The target is the phosphocarrier protein HPr from Bacillota, a small protein that relays phosphoryl groups during bacterial sugar uptake. The site comprises helical residues Ala16, Arg17, Ala20, Ala23, Gln24, Met27, Ile47, Leu48, Gly49, Met51 and Ala52, strand residues Lys40 and Thr41, and loop residues His15, Asn43, Lys45, Ser46 and Ala54.

Target sequence: MLSKKITIINESGLHARPAAILAQAAMKCDSEITIVTPEKTINPKSILGIMAAAIKKGTEIELQCEGTTEKEDLEKLAQLIESGLGE

The starting design is a helical minibinder of 82 residues: NKLSRRERKSMLRSVFRLFGMPPSEEMIEETAEALAEFSARSLRKQYLAIRRAAAAAKRGEDYDEAMRRAEREVEREFAAQQ

All structures and binding outcomes here are computed, not measured. Each variant is built on the running best, initially the starting design, and compared with it. Edits always refer to binder residues.

## Variant 1: position 43

Leu43→His, in helix 3, is predicted to diminish binding sharply. The leucine only grazes target Ile47 and Leu48, yet with histidine the complex cannot be modelled with confidence. A polar ring may be poorly suited to the edge of this hydrophobic patch. The edit is dropped.

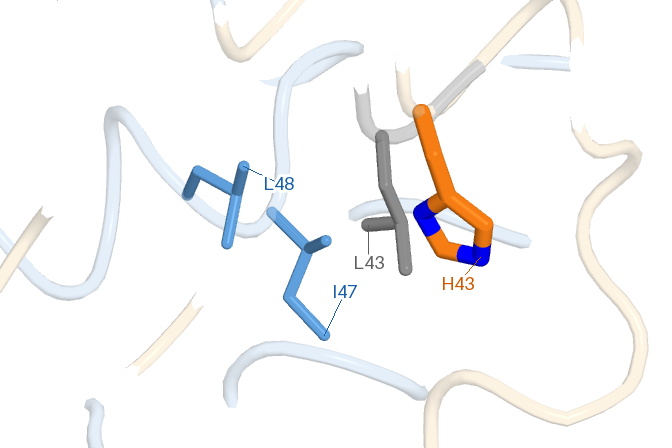
Leu43→His near target Ile47 and Leu48, with the old side chain in gray, the new one in orange and target residues in blue. Here and below, any dashes link polar atoms that lie close in one sampled model; a bond that most other predictions lack is treated as absent in the text.

## Variant 2: positions 30, 34, 37 and 71

Glu30→Asp/Ala34→Arg/Glu37→Asp/Glu71→Lys is computed to be highly unfavorable. Before the edits, Glu30 of helix 2 brushes target His15 and Ala16, and Ala34 rests against Ala16. Loop residue Glu37 hydrogen-bonds to target Gln24, and Glu71 of helix 4 to target Asn43. The variant has no reliable placement and is discarded. Crowding by arginine and charge reversal at position 71 are plausible causes, but neither is isolated.

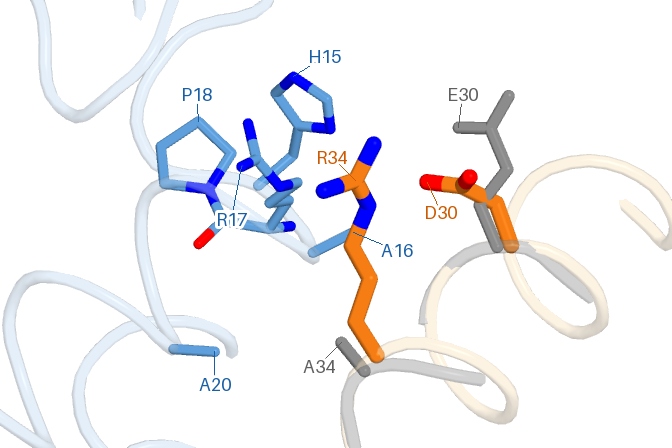
Ala34→Arg and Glu30→Asp, laid onto the earlier design's pose, with target His15, Ala16, Arg17, Pro18 and Ala20.

## Variant 3: position 71

Glu71→His is expected to hurt binding badly. Glutamate reaches from helix 4 to form a hydrogen bond with target Asn43, whereas histidine leaves the binding mode uncertain. The loss of negative charge or the bulk of the ring may be responsible. Glu71 stays.

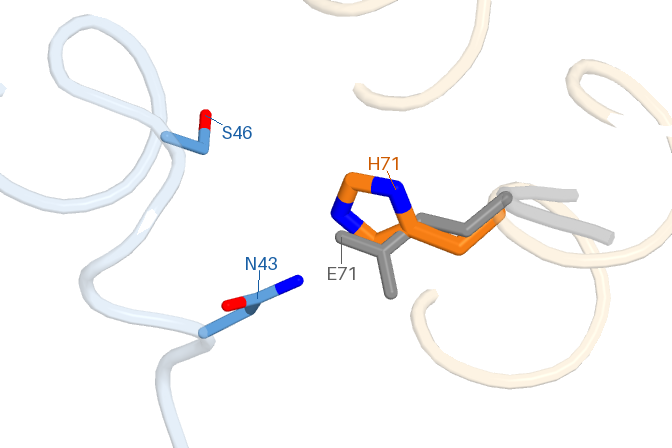
Glu71→His beside target Asn43 and Ser46.

## Variant 4: positions 38, 46, 47 and 63

Phe38→Lys/Gln46→Tyr/Tyr47→Val/Tyr63→Glu is predicted to be very damaging. Loop residue Phe38 normally covers target Ala20, Ala23, Gln24, Met27 and Ile47. Gln46, in helix 3, hydrogen-bonds to target Ser46 and the backbone of Ile47 and Leu48. Tyr47 (helix 3) and Tyr63 (helix 4) lightly touch target Leu48 and Lys40, respectively.

No dependable complex emerges, and the set is rejected. Placing a charge on a largely nonpolar surface and replacing a well-connected amide with a ring could each be costly.

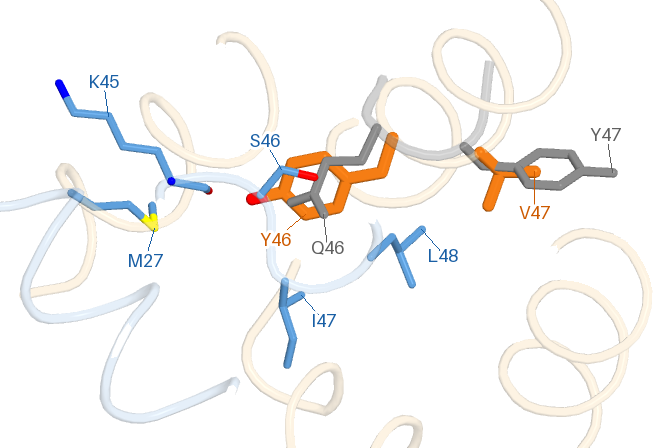
Gln46→Tyr and Tyr47→Val, laid onto the earlier design's pose, with target Met27, Lys45, Ser46, Ile47 and Leu48.

## Variant 5: positions 35, 37, 46 and 64

A large loss of binding is predicted for Leu35→Tyr/Glu37→Lys/Gln46→Ala/Asp64→Glu. In the running best, Leu35 of helix 2 lies against target Ile47 and Leu48, while Asp64 of helix 4 contacts target Lys40 and hydrogen-bonds to Thr41. Alanine cannot make the side-chain hydrogen bonds of Gln46, and lysine reverses the charge facing target Gln24. With no trustworthy pose, the loss cannot be assigned to one edit, and none is kept.

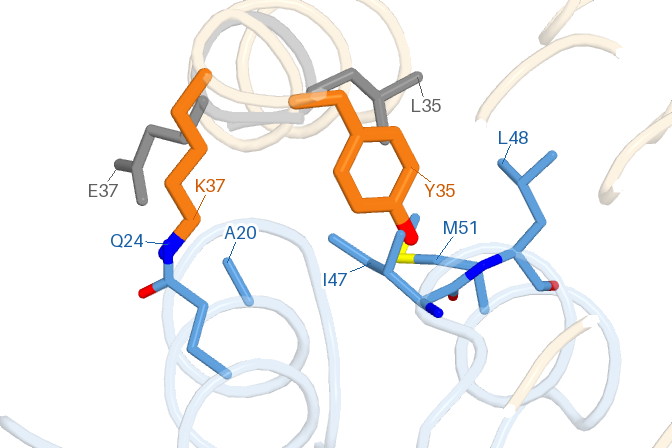
Leu35→Tyr and Glu37→Lys, laid onto the earlier design's pose, with target Ala20, Gln24, Ile47, Leu48 and Met51.

## Variant 6: position 46

Gln46→Met is computed to be strongly unfavorable, and the binder no longer docks convincingly. Methionine is about as long as glutamine but lacks its amide. This suggests that hydrogen bonds to target Ser46 and the Ile47 and Leu48 backbone matter more than filling the space. Gln46 is retained.

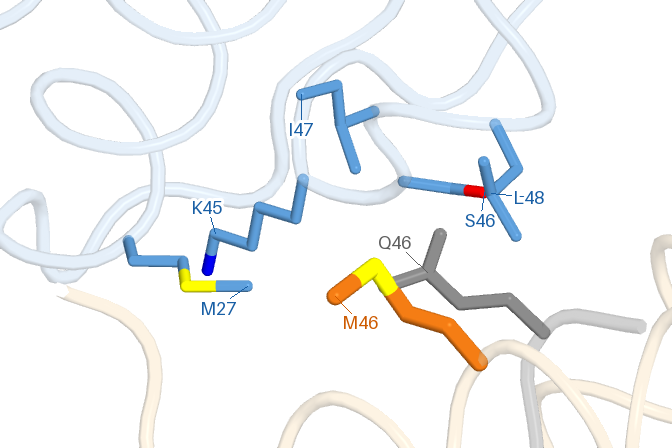
Gln46→Met with target Met27, Lys45, Ser46, Ile47 and Leu48.

## Variant 7: position 35

Leu35→Phe is predicted to diminish binding greatly. The ring meets the same target residues as leucine, Ile47 and Leu48, but the hydrogen bond from binder Glu37 to target Gln24 disappears. The extra bulk may shift the end of helix 2 and the following loop. Leucine remains.

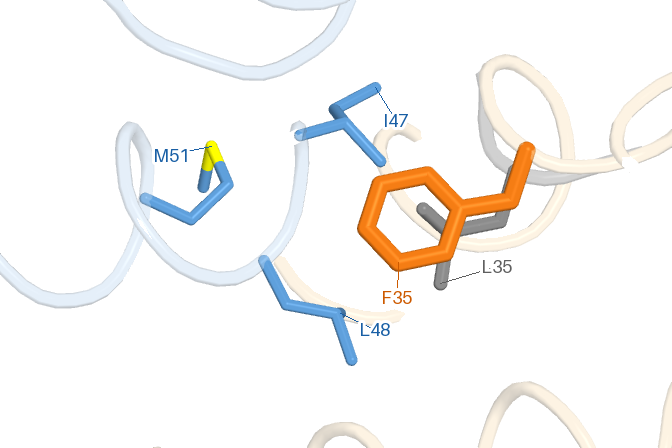
Leu35→Phe with target Ile47, Leu48 and Met51.

## Variant 8: position 47

Tyr47→Met is predicted to be tolerated, with essentially no change in binding. Methionine sits more fully against target Leu48 than tyrosine does. Binder Val15 also gains contact with target Ala52, and binder Met27 with target His15. These additions bring no computed advantage, so the running best is unchanged.

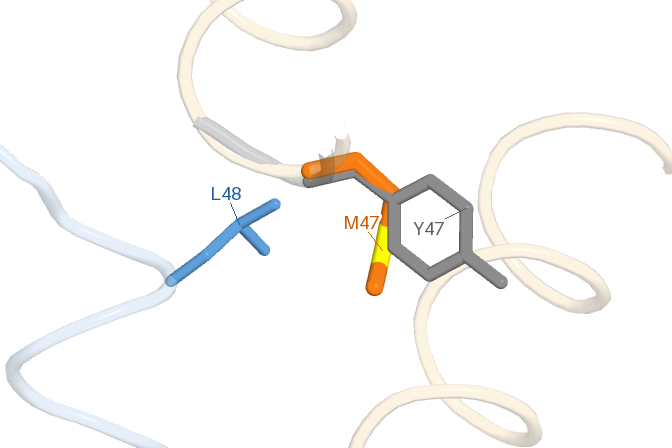
Tyr47→Met next to target Leu48.

## Variant 9: position 21

Met21→Tyr, in the loop after helix 1, is computed to be neutral. Methionine contacts target Ala52, while tyrosine contacts Ala54 instead. Trading one small nonpolar partner for another appears to be an even exchange, and the edit is not adopted.

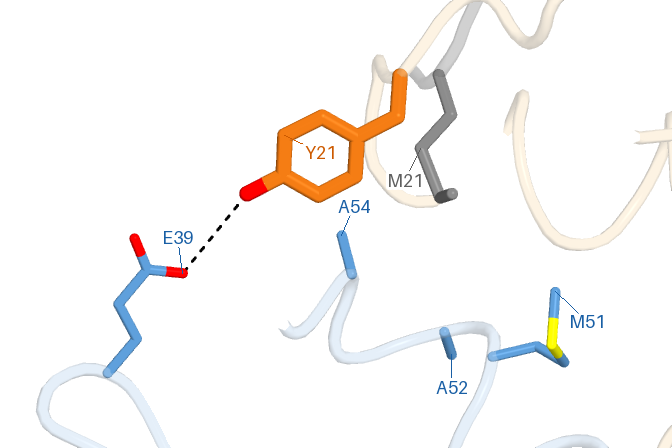
Met21→Tyr with target Glu39, Met51, Ala52 and Ala54.

## Variant 10: position 63

Tyr63→Phe is expected to hurt binding severely. Only a hydroxyl is removed from this helix 4 residue, yet the complex loses its well-defined arrangement. Tyrosine's glancing contact with target Lys40 does not explain so large an effect. Tyr63 stays.

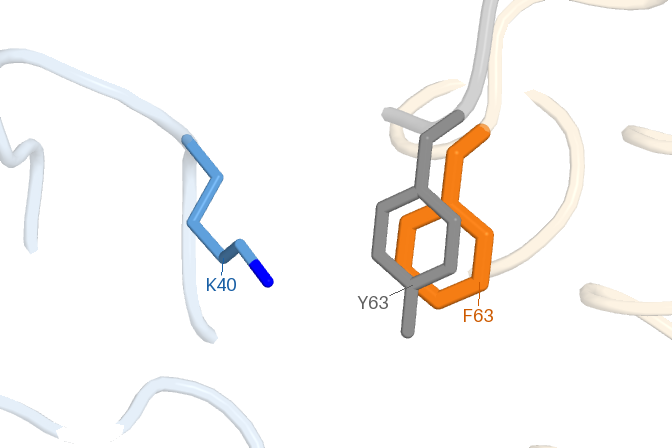
Tyr63→Phe near target Lys40.

## Variant 11: position 38

For Phe38→Trp, the predicted effect is highly damaging. Tryptophan touches the same target residues as phenylalanine: Ala20, Ala23, Gln24, Met27 and Ile47. The contacts therefore give no explanation, although the larger indole may fit this surface less comfortably. Phenylalanine is kept.

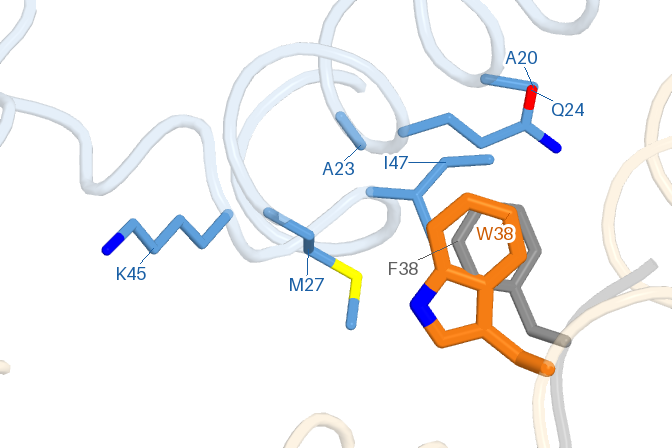
Phe38→Trp with target Ala20, Ala23, Gln24, Met27, Lys45 and Ile47.

## Variant 12: position 31

Thr31→Phe, in helix 2, is predicted to boost binding. Threonine reaches only target Met51, whereas phenylalanine spans His15, Ala16 and Met51. Binder Leu35 now contacts Met51 as well. The ring probably fills space that the short, polar threonine leaves open, burying more nonpolar surface. This variant becomes the running best.

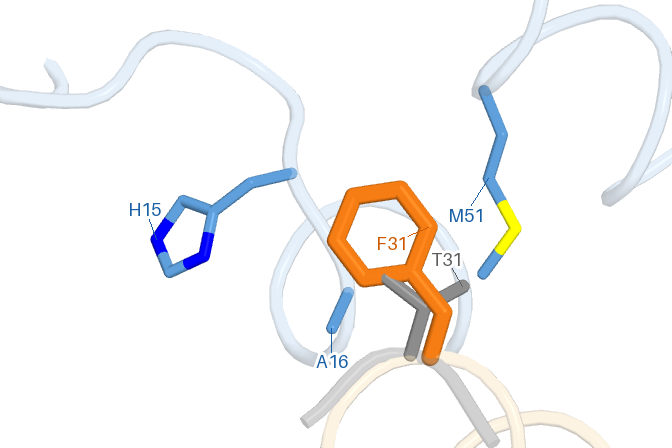
Thr31→Phe with target His15, Ala16 and Met51.

## Variant 13: position 71

Glu71→Asp leaves predicted binding about the same. The shorter side chain gives up the hydrogen bond to target Asn43 and only skims that residue. Taken with the histidine result, this suggests that acidic character or a slim shape matters more than that particular bond. The running best keeps Glu71.

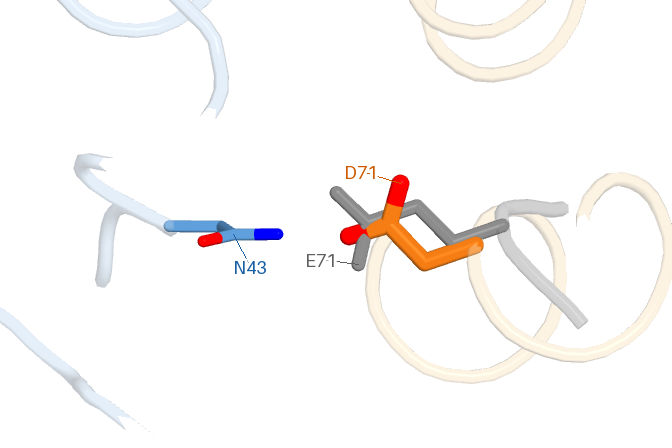
Glu71→Asp beside target Asn43.

## Variant 14: position 27

Met27→Lys, in helix 2 of the binder, is computed to be favorable. Neither side chain makes a persistent contact with the target, so the contacts do not account for the gain. Lysine may suit an exposed position among the glutamates of this helix. The edit joins Phe31 in the running best.

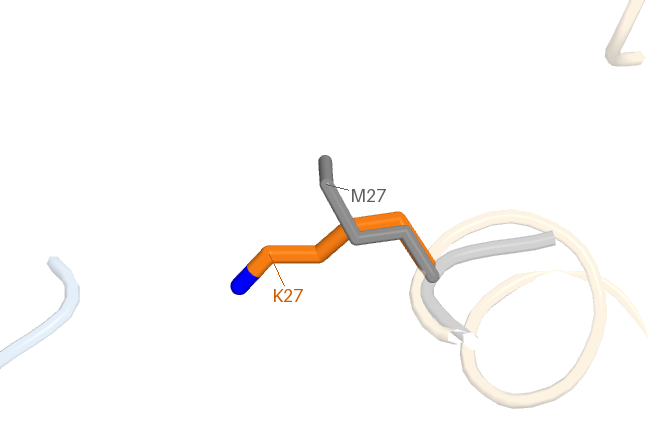
Met27→Lys on the binder, with no target residue close enough to be drawn.

## Variant 15: positions 11, 19, 46 and 64

Met11→Ile/Phe19→Leu/Gln46→Ser/Asp64→Asn is predicted to diminish binding. In helix 1, Ile11 largely loses methionine's contact with target Leu48, while Leu19 preserves contact with target Ala52. Binder Ser46 still hydrogen-bonds to target Ser46 and the Leu48 backbone, but not to the Ile47 backbone. Asn64 bonds to the backbone of target Glu39 and Thr41, losing the bond to the Thr41 side chain.

Thinner packing and fewer hydrogen bonds around target Ile47 and Leu48 may both contribute, though the edits cannot be separated. The set is dropped.

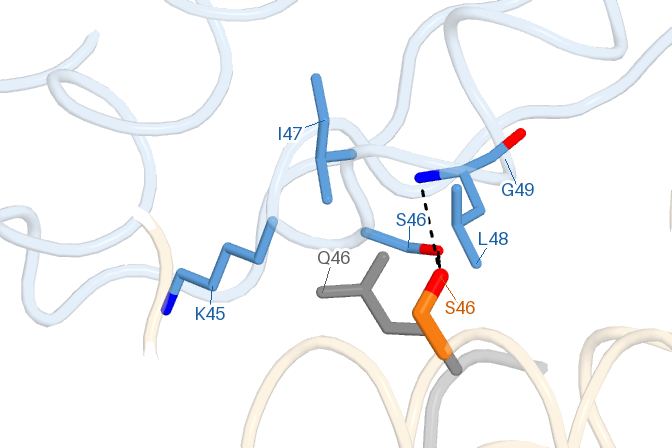
Gln46→Ser with target Lys45, Ser46, Ile47, Leu48 and Gly49.

## Variant 16: position 47

Tyr47→Phe is computed to be very unfavorable. Both rings make only marginal contact with target Leu48, but binder Met21 loses target Ala52 and binder Leu35 loses target Met51. The effect seems indirect. Because methionine is tolerated here in an earlier background, a simple need for the hydroxyl is unlikely. This variant is set aside.

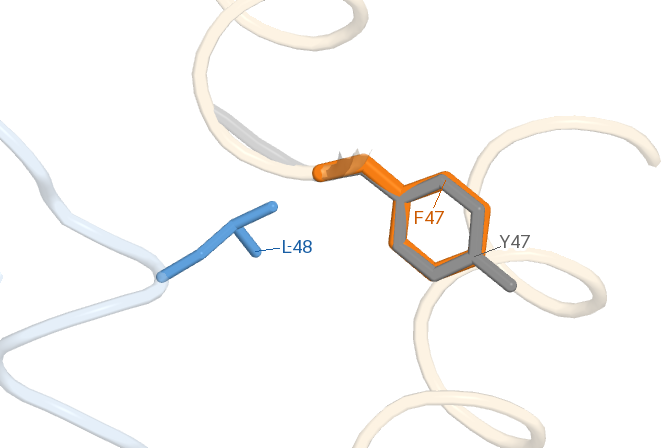
Tyr47→Phe next to target Leu48.

## Variant 17: position 34

Ala34→Ser is expected to hurt binding substantially. Serine keeps the contact with target Ala16 and adds hydrogen bonds to the backbone of Ala16 and Arg17, while binder Phe16 gains contact with target Met51. Burying a hydroxyl may cost more than these bonds repay, and serine favors a helix less than alanine does. Ala34 remains.

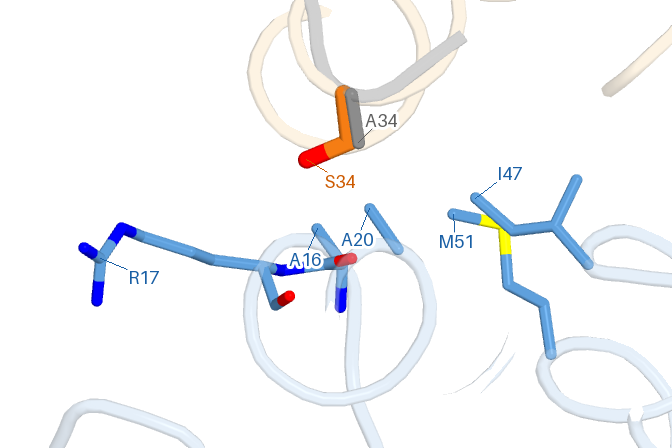
Ala34→Ser with target Ala16, Arg17, Ala20, Ile47 and Met51.

## Variant 18: positions 22, 47, 52 and 54

Pro22→Phe/Tyr47→Phe/Arg52→Lys/Ala54→Lys is predicted to be advantageous. Loop position 22 and helix 3 positions 52 and 54 have no lasting target contact before or after, and position 47 still only grazes target Leu48. Binder Phe16 gains contact with target Met51, but it also does so in the unfavorable Ala34→Ser variant.

Since Tyr47→Phe alone is computed to be damaging, the other edits apparently offset it, perhaps through the binder's own conformation. No single edit can be credited, and all four are carried forward.

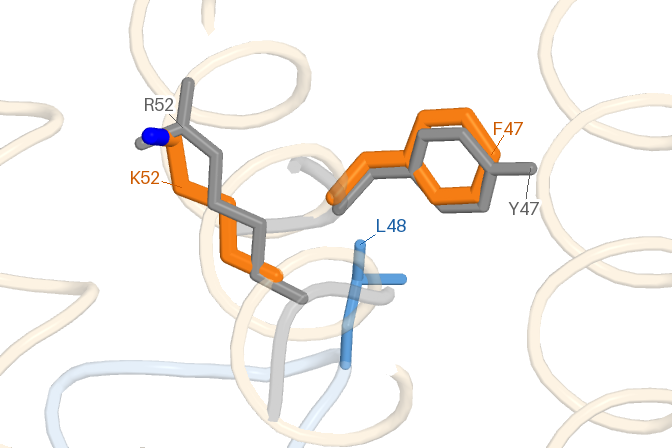
Tyr47→Phe and Arg52→Lys, with target Leu48.

## Final design and what the target favors

Variant 18 is the overall best, carrying Pro22→Phe/Met27→Lys/Thr31→Phe/Tyr47→Phe/Arg52→Lys/Ala54→Lys. Its interface is modelled with confidence, and it is predicted to bind far better than the starting design.

Final sequence: NKLSRRERKSMLRSVFRLFGMFPSEEKIEEFAEALAEFSARSLRKQFLAIRKAKAAAKRGEDYDEAMRRAEREVEREFAAQQ

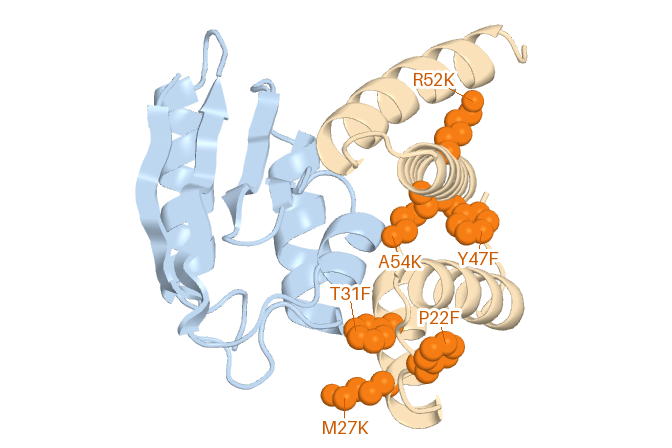
The whole final complex, with the target in pale blue, the binder in pale orange and side chains that differ from the start as orange spheres.

The predictions favor closely fitted nonpolar coverage of target Ile47, Leu48, Met51 and Ala52, supplied by binder Met11, Phe16, Phe19, Leu35 and Ile50. On either side, binder Phe31 bridges target His15, Ala16 and Met51, and binder Phe38 covers target Ala20, Ala23, Gln24, Met27 and Ile47. Position 31 benefits from an aromatic ring, whereas position 35 prefers leucine to phenylalanine and position 38 prefers phenylalanine to tryptophan. Position 34 is best left small and nonpolar against target Ala16.

Among polar residues, the predictions favor glutamine at binder position 46, bonding to target Ser46 and the adjoining backbone, and an acidic side chain at 71, near target Asn43. Binder Asp64 keeps a hydrogen bond to the Thr41 backbone, though it is never edited alone. Away from the interface, lysine is favored over methionine at binder position 27.

The computed results argue against histidine at binder positions 43 and 71, methionine at 46, serine at 34, and phenylalanine at 63, or at 47 without accompanying edits. Extra contacts do not by themselves improve predicted binding, and residues that scarcely reach the target are not necessarily free to change.